# Shaping a minibinder for a Thiomicrospira sulfurtransferase

This site on a sulfurtransferase from *Thiomicrospira* mixes arginines and acidic residues with nonpolar prolines, valines and methionines. A binder has to accommodate both kinds of chemistry within a small area.

Target sequence: MKLKNALAGLLLSAGMITSANLMANALPNSPAPAPERESHQIPQGLYISPEQAYEMINSDDNAFLVDVRTPEEWMFVGYSPLAKIMLPSVMFDYSQMDTVQNMPRYMPVPHPNWIGEFEERLMDLGADQNSKFIIMCRSASERAAPMARILDQYGYKNVYLLLGGFEGGVVREGDKKGFRLIDGWKNSGMPWTYDIDPEIVYFKKYGVTYE

Starting minibinder, 67 residues: DDDDDDDDELAEFYIELSLFKQKLKKKSGLSLSIKGISDDVRKKLYKAFKKGDYESMEKLLEEVAKQ

Here is the predicted structure of the unmutated complex.
């Protein structure tokens, strides 16, 4: 008993130190581990796989899938009919190019008050700061992480990053390099469609100009 | 090789600029046009963004907003 307790205590201390280092960017109750890349991490420290998100949405009427991608992505890549908030973080201005990267790209134009419109959508859903929100962008976190950050600033603590987004993360090495195969709603066989339902995918832009 | 010229990373950069713009307006009342930022300043902002140096990004945006 004393040796067993001493070993358990020592292992717990070593494990707690190791776990604390590994969990610096994820809460203990996070359904999935944090991604390794720090820029893909969110202040709420909650991460969720597509399978876990599907289970959460089906078991909790107060859990909502939030798609922050563009209408073109909904149309051409597909979308989940289980999404309750379809609210783009950016649109694109196809009349302008940006050149800060190695090649020209269409100018991204962010929503000028994404959090304000998000909260209007919550009133329609009967949702509030106690609700769970699962944030989905294209692949991982590039669009989702900043949205989770503004949500945190406004007191939304039950925010989960969907691992792999809708399409999945890019494979960086090997025979499948460049393919989007790492997690992702679509890759995981979760419900999605190309069929446009105006009740779900209609983008209403009432007096909002992306800039 | 972590340097990724992904369209999503450019969108992330502009989202971050927009969030800093909103923060500046809320805290200080300063207005900023992201489309009006010069190419030279925009490249400096992007370099800071790639390094995760958000403090430098915020300082530079504040300087631009005061002009």

All structures and outcomes here come from computation, and none is measured in an experiment. Each variant makes changes to the best binder so far, called the reference, and is compared with it.

## D to N at position 5, Y to F at position 46

Q: What do these conservative changes do?

A: They are predicted to weaken binding and are dropped. Loop residue 5 loses its backbone hydrogen bond to target R105. In helix 2, F46 still rests against target V100 and Q101 but lacks tyrosine's hydrogen bond to Q101. Either loss could matter.

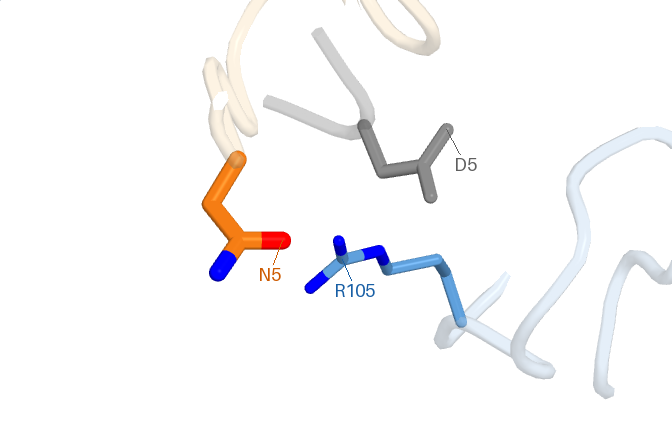
D to N at position 5 near target R105, with the old side chain gray, the new orange and target residues blue. Only one of the repeated predictions is pictured each time, with dashes for its possible hydrogen bonds; some don't hold up in repeat predictions, and the text doesn't count them.

## Y to D at position 14

Q: How does a small acid compare with tyrosine in helix 1?

A: Predicted affinity falls, so Y14 stays. It hydrogen-bonds to target D98 and lies against M107, P108 and P110. The variant cannot be placed reliably, so lost packing and repulsion from D98 are only possible explanations.

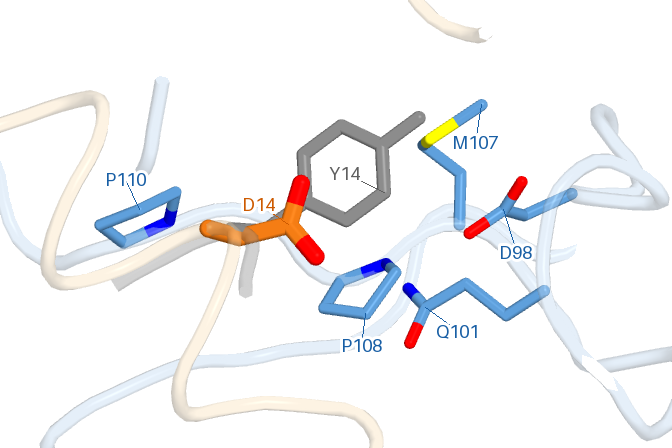
Y to D at position 14, with target D98, M107, P108 and P110.

## D to E at position 4, Q to L at position 22, R to H at position 42

Q: What follows from changing a loop and two helices together?

A: The predicted effect is negative, and the reference stands. E4 preserves the salt bridge to target R172, L22 reaches target Y154, and H42 stays against target V100 while adding a hydrogen bond to D98. However, the binder shifts, and its D6 and L10 lose contacts with target Q101, perhaps outweighing those gains.

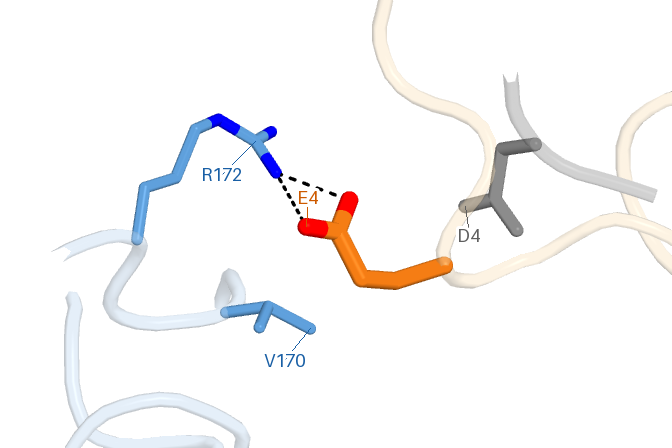
D to E at position 4, with target V170 and R172.

## D to H at position 4

Q: How does histidine fare in this acidic loop?

A: Predicted affinity is essentially unchanged, and D4 remains. H4 trades the salt bridge to target R172 for packing and a hydrogen bond with target R37, apparently an even exchange.

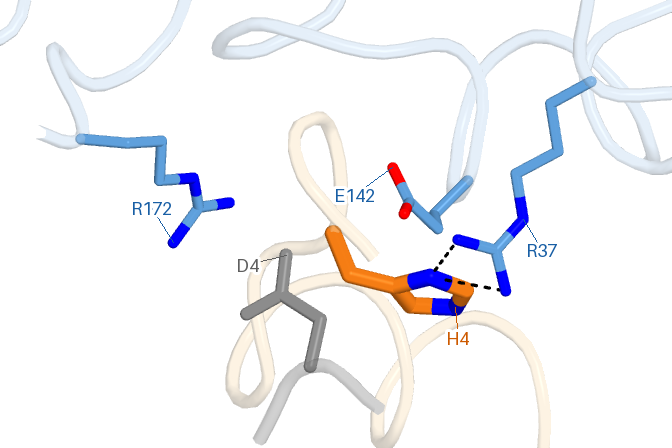
D to H at position 4, with target R37, E142 and R172.

## E to V at position 9

Q: What happens when this helix 1 acid becomes nonpolar?

A: The change is predicted to strengthen binding, and V9 enters the reference. The salt bridge to target R37 disappears, and valine only grazes target Q101 and E142. These contacts do not explain the gain.

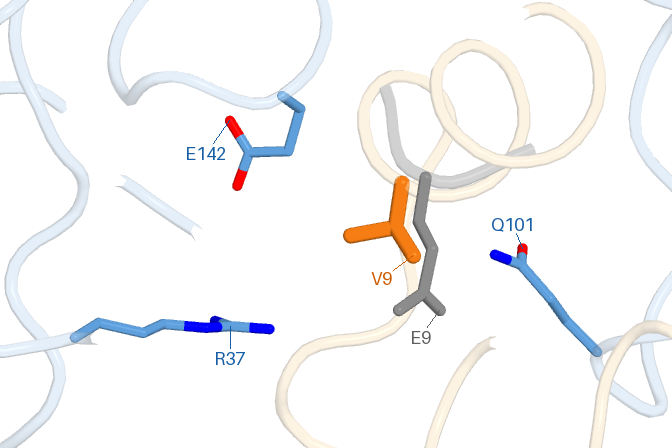
E to V at position 9, with target R37, Q101 and E142.

## L to D at position 10

Q: What if the neighboring leucine becomes an acid?

A: Predicted affinity falls sharply, so L10 stays. Leucine nestles among target D98, Q101, R105 and P108. Of these, aspartate keeps only Q101, and it sits near the negative target E142 as the binder shifts. Lost packing and charge repulsion probably both contribute.

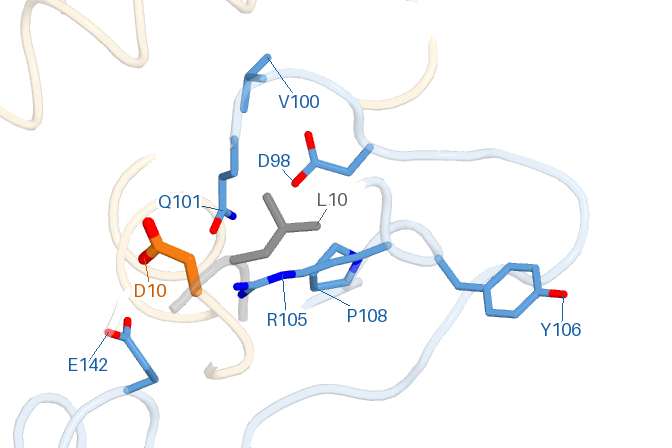
L to D at position 10, with target D98, Q101, R105, P108 and E142.

## E to R at position 12, S to Q at position 18

Q: How does helix 1 respond to a charge reversal and a longer polar residue?

A: Predicted affinity rises, and both changes carry forward. E12 lay against target E142, acid against acid. R12 forms a salt bridge there and hydrogen-bonds to the backbone of target S39, though it approaches the like-charged R149. Q18 keeps serine's contact with target P110 and adds a hydrogen bond to its backbone. Either change could supply the gain.

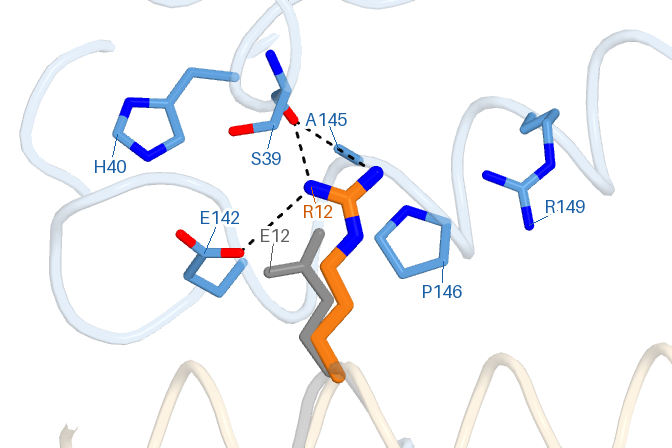
E to R at position 12, with target S39, E142, P146 and R149.

## D to Y at position 8, L to F at position 10

Q: What do aromatic rings do at these helix 1 positions?

A: They are predicted to weaken binding, and neither is kept. Y8 reaches target E73 and F92 but gives up the salt bridge to R143. F10 retains leucine's partners and adds target F92. The lost bridge may matter, as may lost contacts at binder D4 and D5.

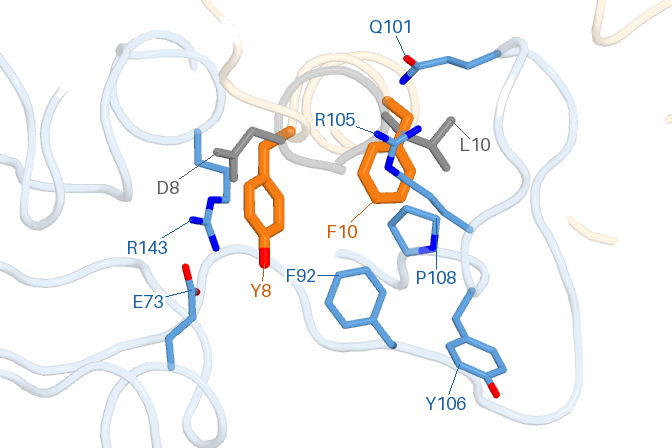
D to Y at position 8 and L to F at position 10, with target E73, F92 and R143.

## D to W at position 7, R to Q at position 12, R to Q at position 42

Q: What comes of making these helical residues neutral?

A: The predicted effect is negative, leaving the reference intact. W7 exchanges a salt bridge to target R105 for broad packing that includes F92 and P108. Q12 loses arginine's salt bridge to target E142 and hydrogen bond to S39, while Q42 merely brushes target V100. These losses could mask a useful ring.

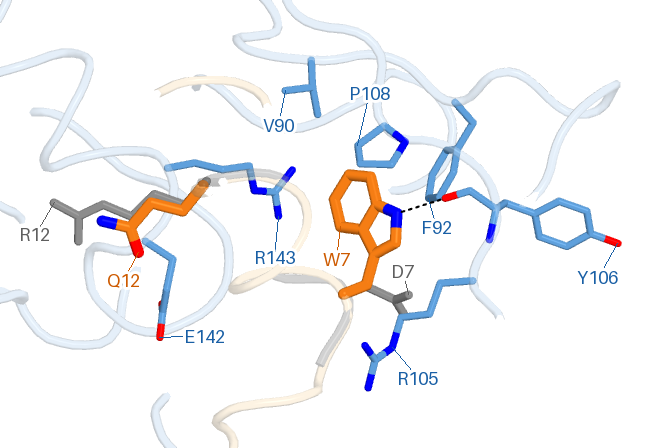
D to W at position 7 and R to Q at position 12, with target F92, R105, P108 and E142.

## A to I at position 11, Q to W at position 18, Y to Q at position 46

Q: How does more bulk in helix 1 combine with less in helix 2?

A: Predicted affinity falls steeply, and the variant is discarded. I11 adds target F92 and P108 to alanine's partners, V90 and R143. W18 reaches target P112 but loses the hydrogen bond to P110, and Q46 leaves target V100 while bonding to D98. Crowding at position 11 is plausible, but no change is isolated.

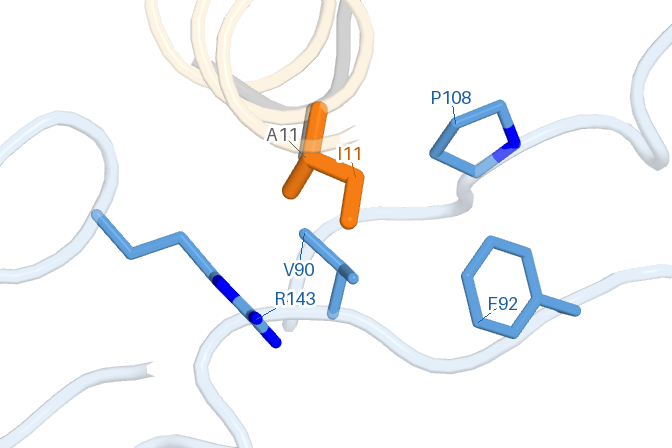
A to I at position 11, with target V90, F92, P108 and R143.

## R to E at position 12, Q to S at position 18, K to S at position 35

Q: What happens when two starting residues return alongside a loop change?

A: The combination is predicted to weaken binding, so the reference holds. The salt bridge to target E142 goes, as do hydrogen bonds to the target backbone at S39 and P110. Binder K35 only skimmed target Q96, so the reversions are the likelier cause.

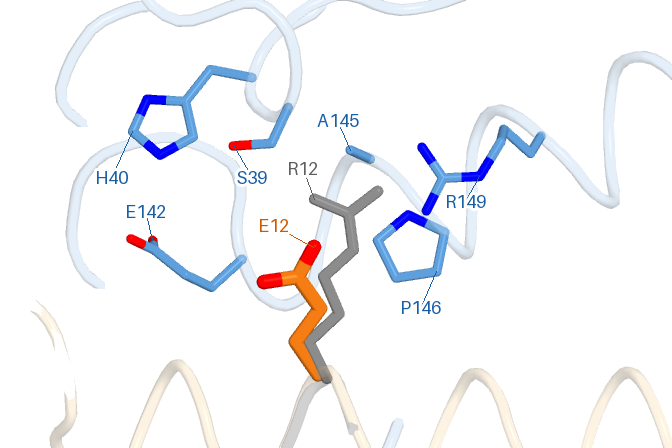
R to E at position 12, with target S39, E142, P146 and R149.

## D to Y at position 8, L to I at position 10

Q: How does Y8 fare when paired with isoleucine?

A: The predicted effect is strongly negative, and both changes are dropped. Y8 hydrogen-bonds to target E73 but again forfeits the R143 salt bridge. I10 loses leucine's contact with target R105. This pair fares worse than Y8 with F10, suggesting that branching close to the backbone suits position 10 poorly.

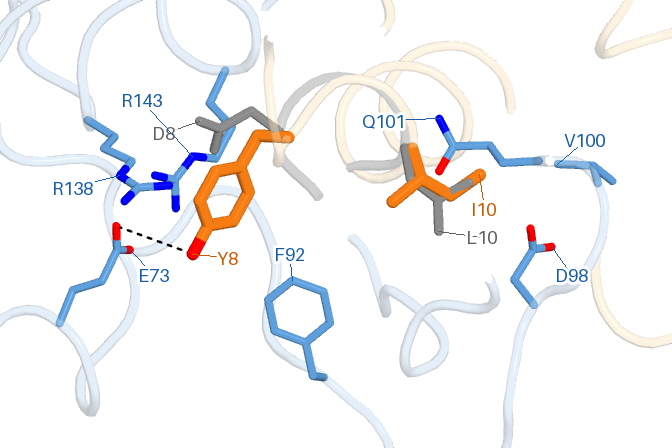
D to Y at position 8 and L to I at position 10, with target E73, D98, Q101 and R143.

## I to F at position 15, E to Q at position 16

Q: What do a ring and an amide do midway along helix 1?

A: Predicted affinity falls, and I15 and E16 stay. F15 slides from target V90 and R143 toward P110 and I150, while Q16 loses the salt bridge to target R149. Shape, charge or both may be responsible.

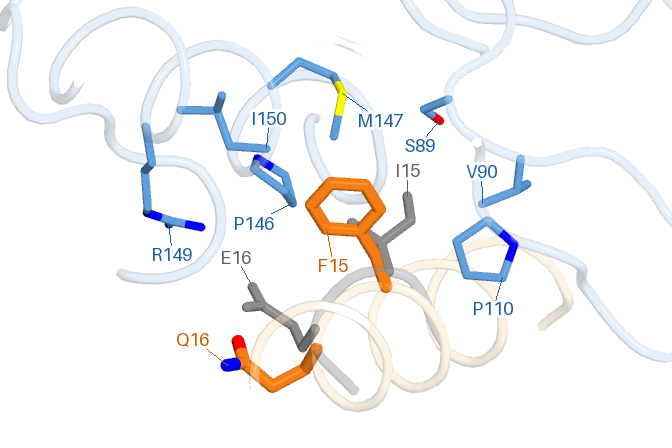
I to F at position 15 and E to Q at position 16, with target V90, P110, R149 and I150.

## D to T at position 5, L to F at position 10

Q: How does F10 fare alongside a loop threonine?

A: The pair is predicted to weaken binding and is set aside. T5 keeps the backbone hydrogen bond to target R105, and F10 exchanges target Q101 for V100. Binder D4 and D6 lose salt bridges to target R172 and R180, so a disturbed loop may contribute.

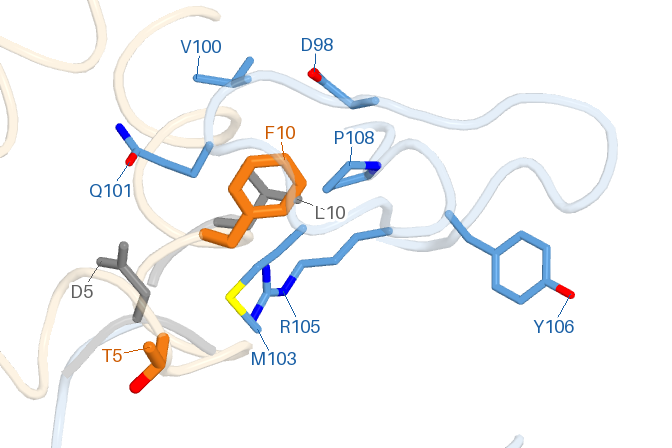
D to T at position 5 and L to F at position 10, with target V100, Q101, M103 and R105.

## D to N at position 5, D to F at position 7, Y to F at position 46

Q: What happens when F7 accompanies N5 and F46?

A: Predicted affinity rises, and all three join the reference. F7 replaces the salt bridge to target R105 with packing against F92, R105 and P108. N5 keeps its backbone bond to target R105 and adds a hydrogen bond to N102, while F46 stays against target V100 and Q101 without tyrosine's hydrogen bond. N5 and F46 were unfavorable together earlier, which points to F7 covering a nonpolar patch, but the reference differed then, so the credit is uncertain.

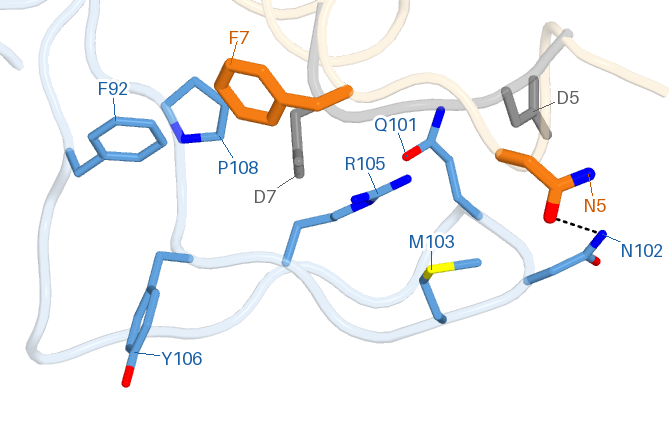
D to N at position 5 and D to F at position 7, with target F92, N102, R105 and P108.

## D to T at position 2, I to F at position 15, K to Q at position 35

Q: How does F15 fare with two loop charges removed?

A: Predicted affinity falls a long way, and the reference is retained. T2 and Q35 lose salt bridges to target R172 and D93, respectively. F15 again leaves target V90 and R143, hinting that isoleucine fits better, although phenylalanine is never tested alone here.

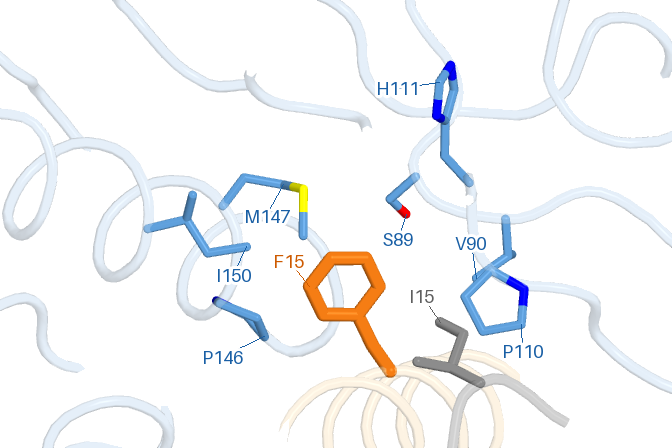
I to F at position 15, with target V90, P146, M147 and I150.

## The resulting design

The best design carries N5, F7, V9, R12, Q18 and F46. It has a confidently modelled interface and is predicted to bind far more strongly than the starting binder.

Final sequence: DDDDNDFDVLARFYIELQLFKQKLKKKSGLSLSIKGISDDVRKKLFKAFKKGDYESMEKLLEEVAKQ

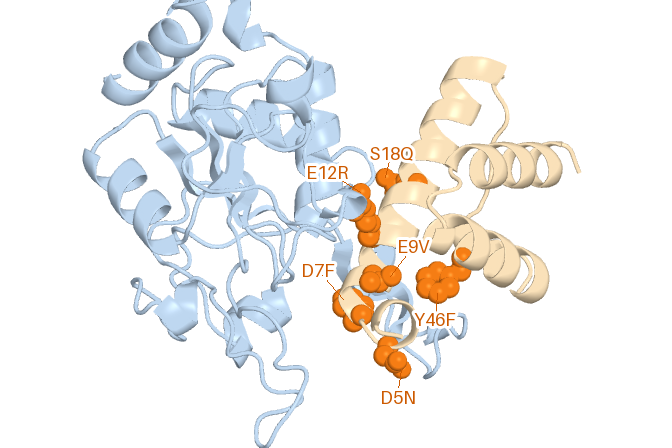
The final complex, with the target pale blue, the binder pale orange and side chains that differ from the start as orange spheres.

## What this target wants from a binder

The predictions favor an interface carried by helix 1, with L10 against target R105 and P108 and Y14 bonded to target D98. Variants with several changes also suggest phenylalanine at 7, a small residue at 11 and isoleucine at 15. Valine is preferred to glutamate at 9, for unclear reasons.

Around this core, they favor matched polar groups: binder D8 with target R143, binder R12 with target E142, binder E16 with target R149, and binder Q18 with the target backbone at P110. The binder's opening loop adds salt bridges and backbone hydrogen bonds, while its R42 and a ring at 46 cover target V100.

The predictions argue against aspartate at 10 or 14. Less directly, they disfavor isoleucine or phenylalanine at 10, phenylalanine at 15, and giving up the salt bridges at 8 and 12.